# Designing a minibinder against a PemK/MazF family toxin

The target was a PemK/MazF family toxin from a type II toxin-antitoxin system of Schaedlerella arabinosiphila. Its binding site spanned several strands and the neighboring loops and helices.

Target sequence: MTPFYDSKKCINSFKRRPVLITGGPRNNDYTILPVSTITRKENIDPDFDVKVEPEQYPNINLDRISYIRTHKQTIVHQSSLSKEIGDLKTEYEELYLLVLEKLEEFNKRMMDDAF

Starting binder, 66 residues: QEEAELAAILAAIASTPPTQWDADDDDEGNMEPVAVNDPAYLAELQKYLGKDPGFRIFDMIYRRRS

Predicted complex (target, then binder):
Amino acid sequence: MTPFYDSKKCINSFKRRPVLITGGPRNNDYTILPVSTITRKENIDPDFDVKVEPEQYPNINLDRISYIRTHKQTIVHQSSLSKEIGDLKTEYEELYLLVLEKLEEFNKRMMDDAF
Amino acid sequence: QEEAELAAILAAIASTPPTQWDADDDDEGNMEPVAVNDPAYLAELQKYLGKDPGFRIFDMIYRRRS
């Protein structure tokens, strides 16, 4: 175990991270996908992590190579959301369609495996 | 929501650059979303969410559980 971790003072314990909204609202809840850097390459999912290079998508306002993790959808209440930083659907249609395809493929695989 | 906690959350939001984030998310089980239950904040947020928020990227407020 590494000795390093982000120790949080009371004032500095709150952080922001990018998420992609995929659905909602329902009672002010939204479905989201995490948007994250992945430093250990073995943790990259070859089927479901969608790579986003900031130079290809400057209007998304990411500052480094990130991955939209289409296999990690979760739900968040609107009160935890903050500023919009990018828009895939209107500006980057090809990225939007790829993300939608992977999300639908993952959901189908999960359903098929349950039956 | 306690007044002191809400003030700390709002101060952290104001002091954090809008395009910067900590991407150490491989430890996702230790992170929890944080609610900002301030009426002025939620009203401002609704301007963005009321514009068809699907497939747009937002910041989410969270803290590391520990």

All structures were computed, and every effect on binding was a model's judgment of the interface rather than a measurement.

The binder's second strand, from Phe55 to Arg63, paired with target strands on both sides, including Lys15 to Ile21 and Ser82 to Gly86. Its helices and loops covered the surrounding surface. Each candidate carried mutations in the binder and was compared with the parent, the best design up to that point.

## R56E/I61A

Binding was evaluated for R56E/I61A, which was predicted to hurt it severely. In the parent, binder Arg56 formed a salt bridge with target Glu84 and lay against Asp87, while binder Ile61 contacted target Arg16 and Ser82. The candidate had no reliable pose. Charge repulsion and lost packing were both plausible causes.

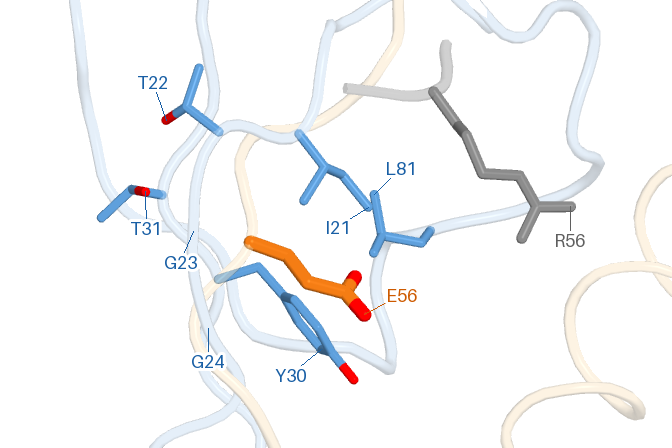
R56E on the parent's pose near target Ile21 and Tyr30, with the old side chain gray, the new one orange and target residues blue. Only one of the repeated predictions is pictured each time, with dashes for its possible hydrogen bonds; the discussion ignores those that don't recur across predictions.

## V36F/R56W

What V36F/R56W did to predicted binding was weaken it greatly, again leaving the pose uncertain. Tryptophan could not reproduce the salt bridge to target Glu84, and phenylalanine added bulk where the binder's backbone had hydrogen-bonded to target Ser79.

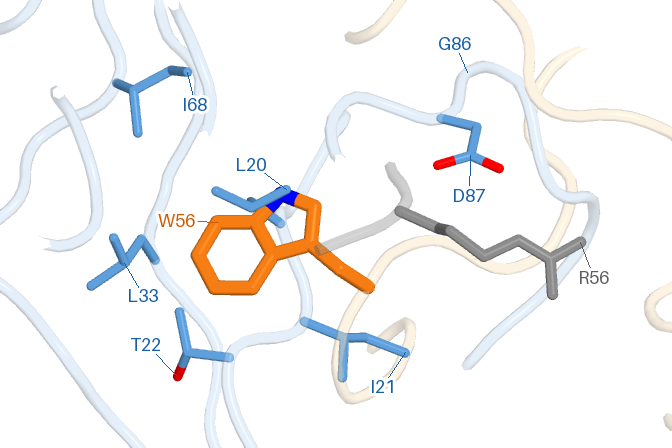
R56W on the parent's pose, with target Leu20, Ile21 and Asp87.

## A35Q/D59T

Computed against the parent, A35Q/D59T came out positive for binding and was carried forward. Binder Gln35 rested on target Ser79, which alanine had only grazed. Binder Thr59 gave up aspartate's salt bridge to target Arg16 but kept the strand pairing, added a hydrogen bond to the Lys83 backbone and contacted Ile85. Threonine generally suits strands, though either mutation could have supplied the gain.

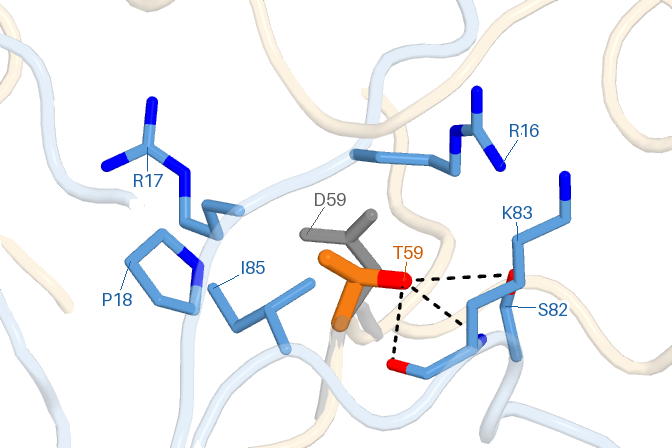
D59T among target Arg16, Ser82, Lys83 and Ile85.

## W21Y/E28L

Binding was assessed for W21Y/E28L, which was predicted to help, making this the new parent. Like tryptophan, binder Tyr21 lay against target Pro18 and Leu62, but it also hydrogen-bonded to Asp63, a role suited to its hydroxyl. Binder Leu28 traded salt bridges with target Arg69 and Lys72 for packing against Arg17 and Thr74, while staying on Pro34.

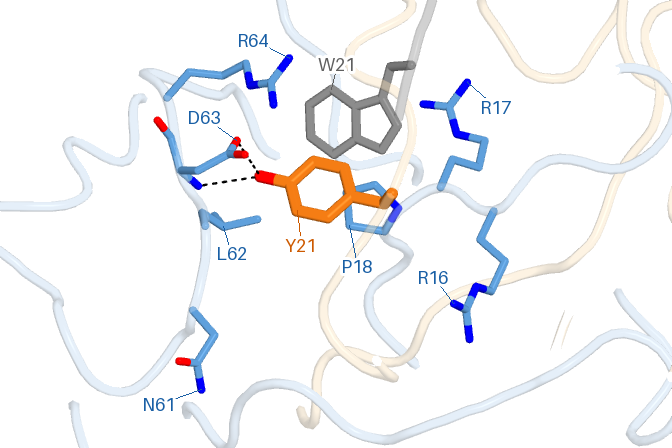
W21Y with the old binder laid onto the new pose, near target Pro18, Leu62 and Asp63.

## L28E/R56K

The predicted effect of L28E/R56K was to strengthen binding, and it became the parent. The restored binder Glu28 regained both salt bridges and hydrogen-bonded to target Ser36. Binder Lys56 kept arginine's contacts, including the bridge to target Glu84. The recovered charge pairs suggested that the previous gain had come despite Leu28, although no candidate isolated this.

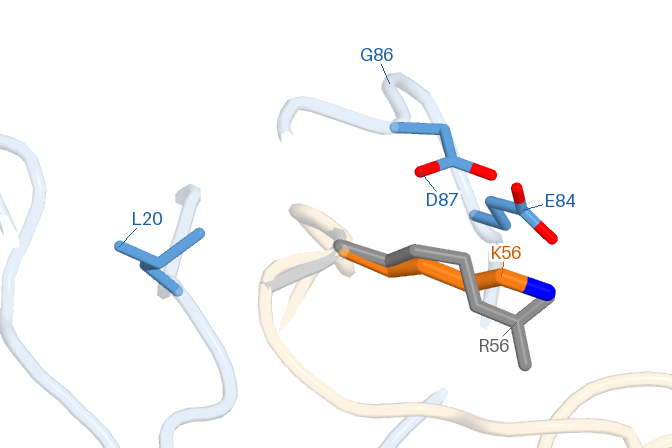
R56K beside target Glu84 and Asp87.

## P17D/D22A

Set against the parent, P17D/D22A was computed to be negative for binding and was dropped. Binder residue 17 only brushed target Arg16 in either form. Binder Ala22 contacted target Arg64 but lost aspartate's contact with Lys15 and backbone pairing with Arg16. Nearby, binder Tyr21 left target Pro18, suggesting a shifted loop.

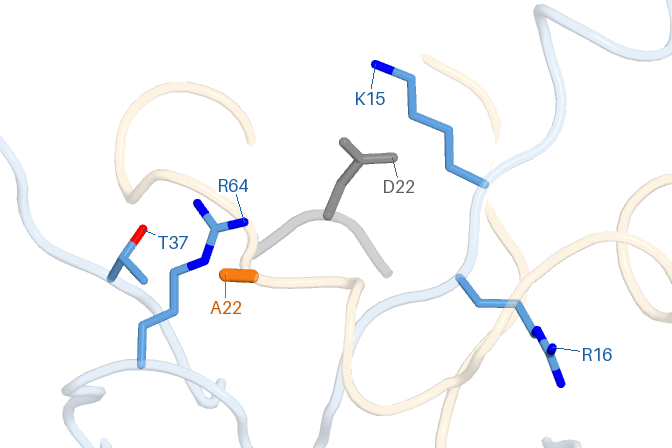
D22A with target Lys15, Arg16 and Arg64.

## P17D/T19A

Binding was evaluated for P17D/T19A, which was predicted to hurt it. Neither binder position had much target contact before or after, but the intervening binder Pro18 left target Lys83 and Ile85. With P17D common to both weakened candidates, Pro17's rigid ring may have helped shape this loop.

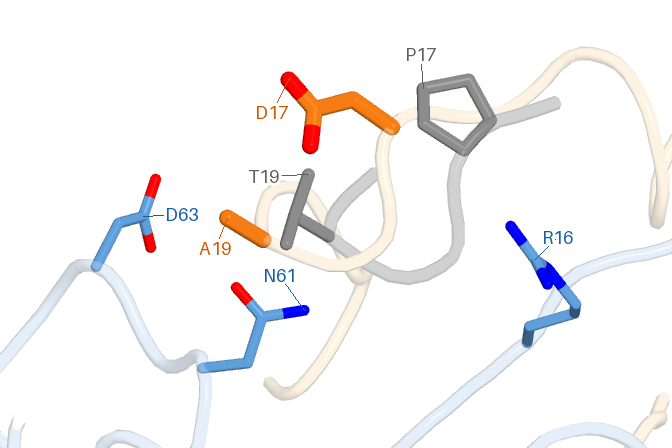
T19A and P17D near target Arg16, Asn61 and Asp63.

## D26E/V36I

What D26E/V36I did to predicted binding was leave it about the same, so the parent stayed. Binder residue 26 had no stable contact in either form. Binder Ile36 kept valine's pairing with target Ser79, a backbone interaction that a similar side chain could readily preserve.

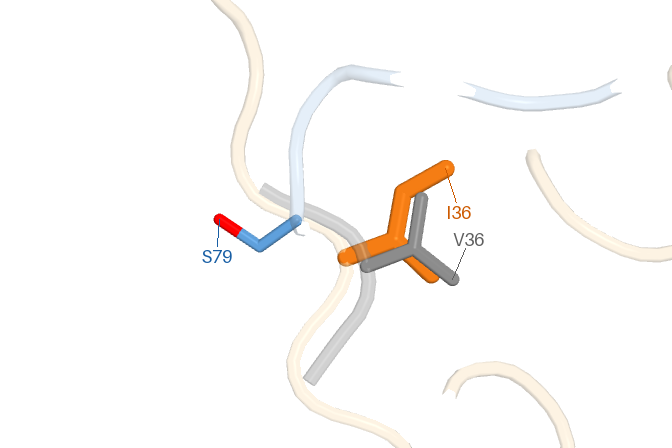
V36I beside target Ser79.

## P18S/D25P

Computed against the parent, P18S/D25P was unfavorable for binding. Binder Ser18 still touched target Lys83 but lost Ile85. Binder Pro25 lay against target Thr37, but lost aspartate's backbone pairing with it and the contact with Ile38. Binder Ala23 also lost its pairing with Thr37. Proline lacks a backbone NH and restricts the chain, which may have disrupted this stretch.

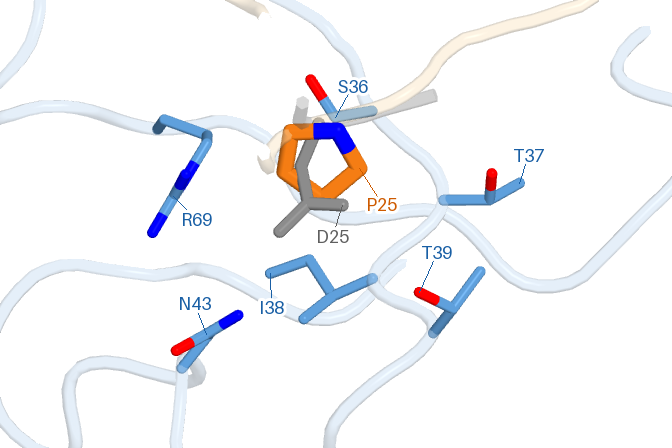
D25P near target Thr37 and Ile38.

## Y48F/M60V

Binding was assessed for Y48F/M60V, which was predicted to impair it. Binder residue 48 remained at the fringe of target Glu84. Binder Val60 kept the backbone pairing with target Arg17 and the contact with Val19, but touched Ser80 instead of Val76. The shorter side chain may have lacked methionine's reach.

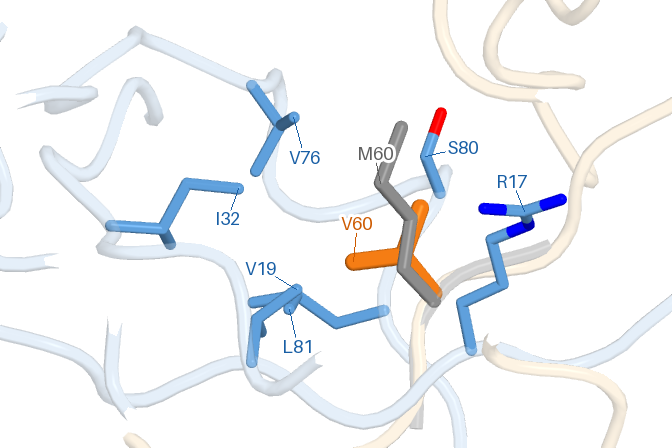
M60V among target Arg17, Val19, Val76 and Ser80.

## E28D/I61S

The computed effect of E28D/I61S was weaker binding. Binder Asp28 retained the salt bridges to target Arg69 and Lys72 and added one to Arg17. Binder Ser61 kept its backbone pairing with target Ser80 and contact with Phe14, but lost Ser82. Reduced nonpolar packing at 61 seemed the likelier cause.

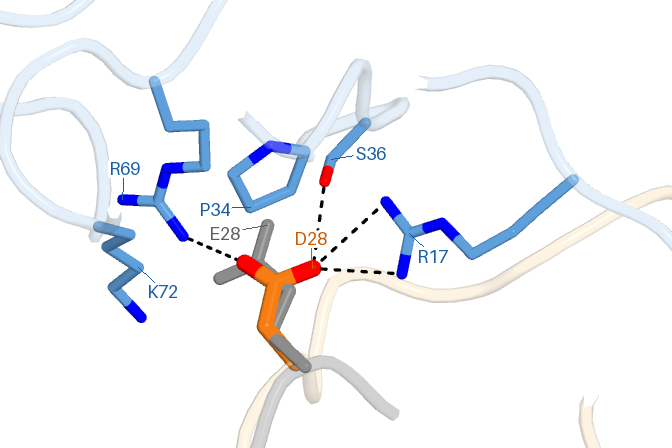
E28D with target Arg17, Arg69 and Lys72.

## D27Q/L42F

Compared with the parent, D27Q/L42F was computed to be strongly negative for binding. Neutral Gln27 lost the binder's salt bridge to target Lys15 and found no lasting replacement. In the binder's second helix, Phe42 contacted target Gln78 instead of Ser79. The lost charge or the bulkier ring could each have mattered.

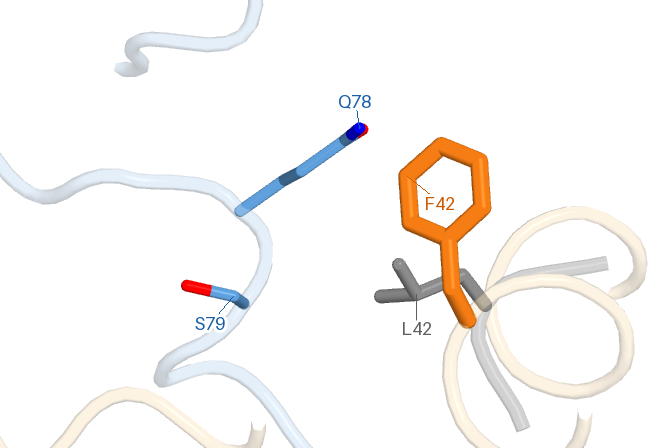
L42F beside target Gln78 and Ser79.

## L49I/K56R

Binding was evaluated for L49I/K56R, which was predicted to hurt it badly. Binder Ile49 lost leucine's packing against target Tyr30 and Leu81. Binder Arg56 kept lysine's contacts and added a salt bridge to target Asp87. Since earlier parents had carried arginine there, suspicion fell mainly on L49I.

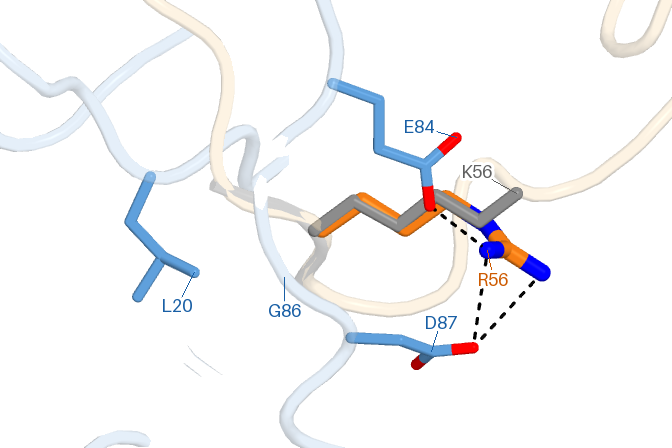
K56R beside target Glu84 and Asp87.

## E28R/M60I

What E28R/M60I did to predicted binding was weaken it sharply. Binder Arg28 put a positive charge where glutamate had paired with target Arg69 and Lys72, and only the Pro34 contact survived. Binder Ile60, like valine before it, missed target Val76. Both mutations plausibly contributed.

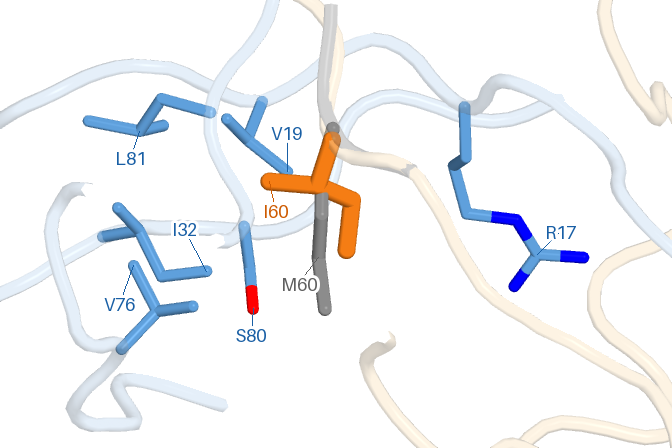
M60I among target Arg17, Val19 and Val76.

## P17A/K56Q

Computed against the parent, P17A/K56Q was far worse for binding. Binder Ala17 gained a backbone hydrogen bond to target Arg16 but lacked proline's rigidity. Binder Gln56 hydrogen-bonded to target Asp87 but lost the Glu84 salt bridge. As with glutamate and tryptophan, the result was consistent with a need for positive charge at 56.

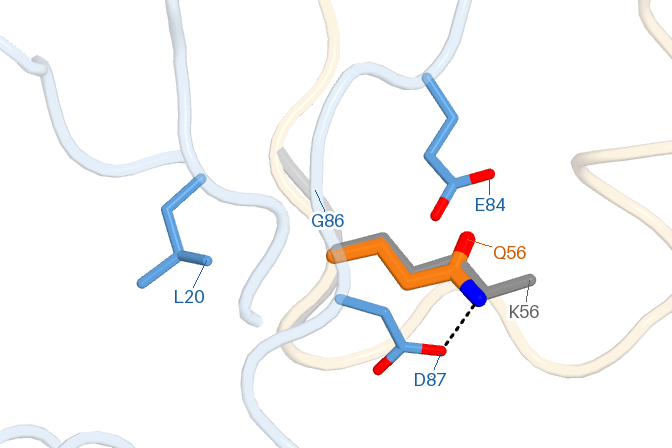
K56Q beside target Glu84 and Asp87.

## A12L/L49V

Binding was assessed for A12L/L49V, which was predicted to reduce it greatly. Binder Leu12 kept alanine's contact with target Phe14 and also reached Lys15. The shorter binder Val49 held target Tyr30 but lost Leu81, which again pointed toward position 49.

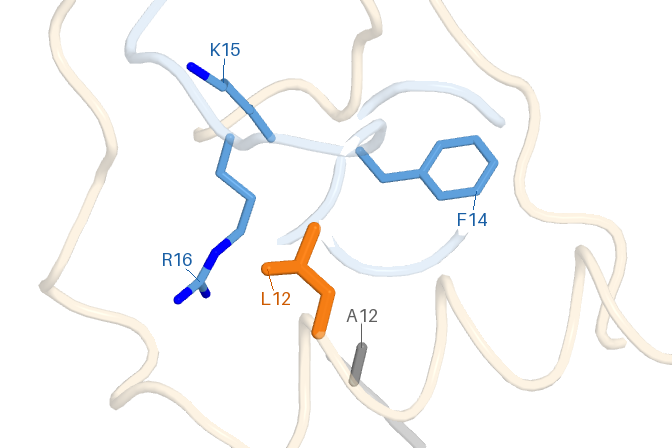
A12L near target Phe14 and Lys15.

## E5Q/L49I

The predicted effect of E5Q/L49I was much weaker binding. Binder residue 5 had no persistent contact in either form, and this time binder Ile49 kept both target Tyr30 and Leu81, so these contacts did not explain the loss. Isoleucine and valine both branch next to the backbone and suit helices less well than leucine, a possible reason why every replacement at 49 fared poorly.

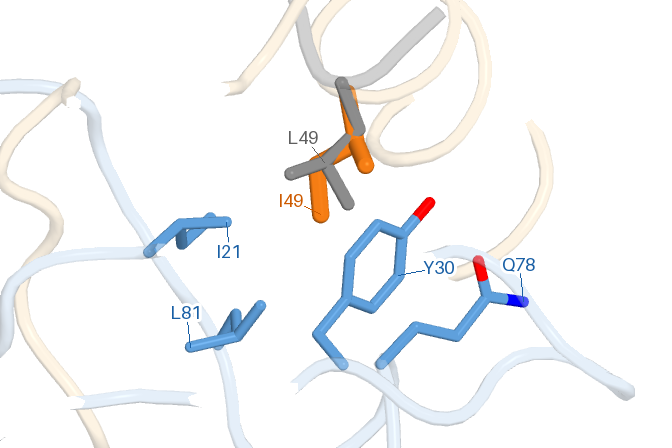
L49I with target Tyr30 and Leu81.

## The resulting design

The best design came from the L28E/R56K candidate and differed from the start by W21Y/A35Q/R56K/D59T. It was predicted to bind far better than the start, with a confidently modelled interface.

Final binder: QEEAELAAILAAIASTPPTQYDADDDDEGNMEPVQVNDPAYLAELQKYLGKDPGFKIFTMIYRRRS

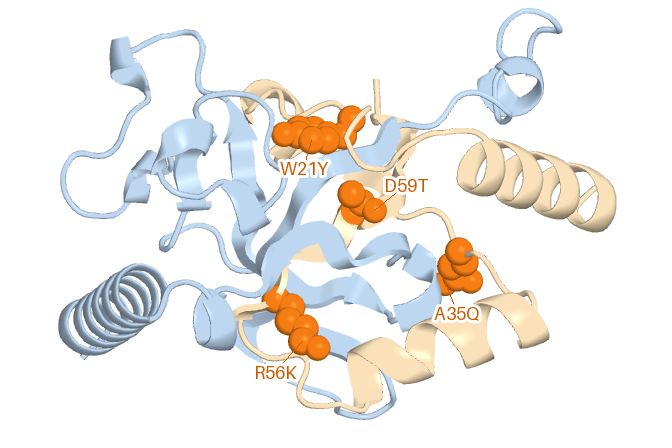
The final complex, with the target pale blue, the binder pale orange and side chains that differ from the start as orange spheres.

## What the predictions favored

The modelled interface centered on the binder's paired strand. Its nonpolar Phe55, Ile57 and Phe58, never mutated, covered target residues including Leu20, Ile21, Leu88 and Tyr96. Because mutations came in pairs, the preferences at other positions remained inferences.

Along that strand, the predictions favored a positive side chain at 56 facing target Glu84, threonine at 59, a long methionine at 60 reaching target Val76, and isoleucine at 61. In the binder's second helix, they favored leucine at 42 against target Ser79 and at 49 against Tyr30 and Leu81.

In the binder's loops, they favored prolines at 17 and 18, tyrosine at 21 bonding to target Asp63, and glutamine at 35 on target Ser79. Acidic residues at 27 and 28 suited target Lys15, Arg69 and Lys72, and aspartates at 22 and 25 supported backbone pairing.

The changes to avoid, on these predictions, were removing the positive charge at 56, reversing the charge at 28, putting isoleucine or valine at 49 or 60, shrinking 61, and placing proline at 25.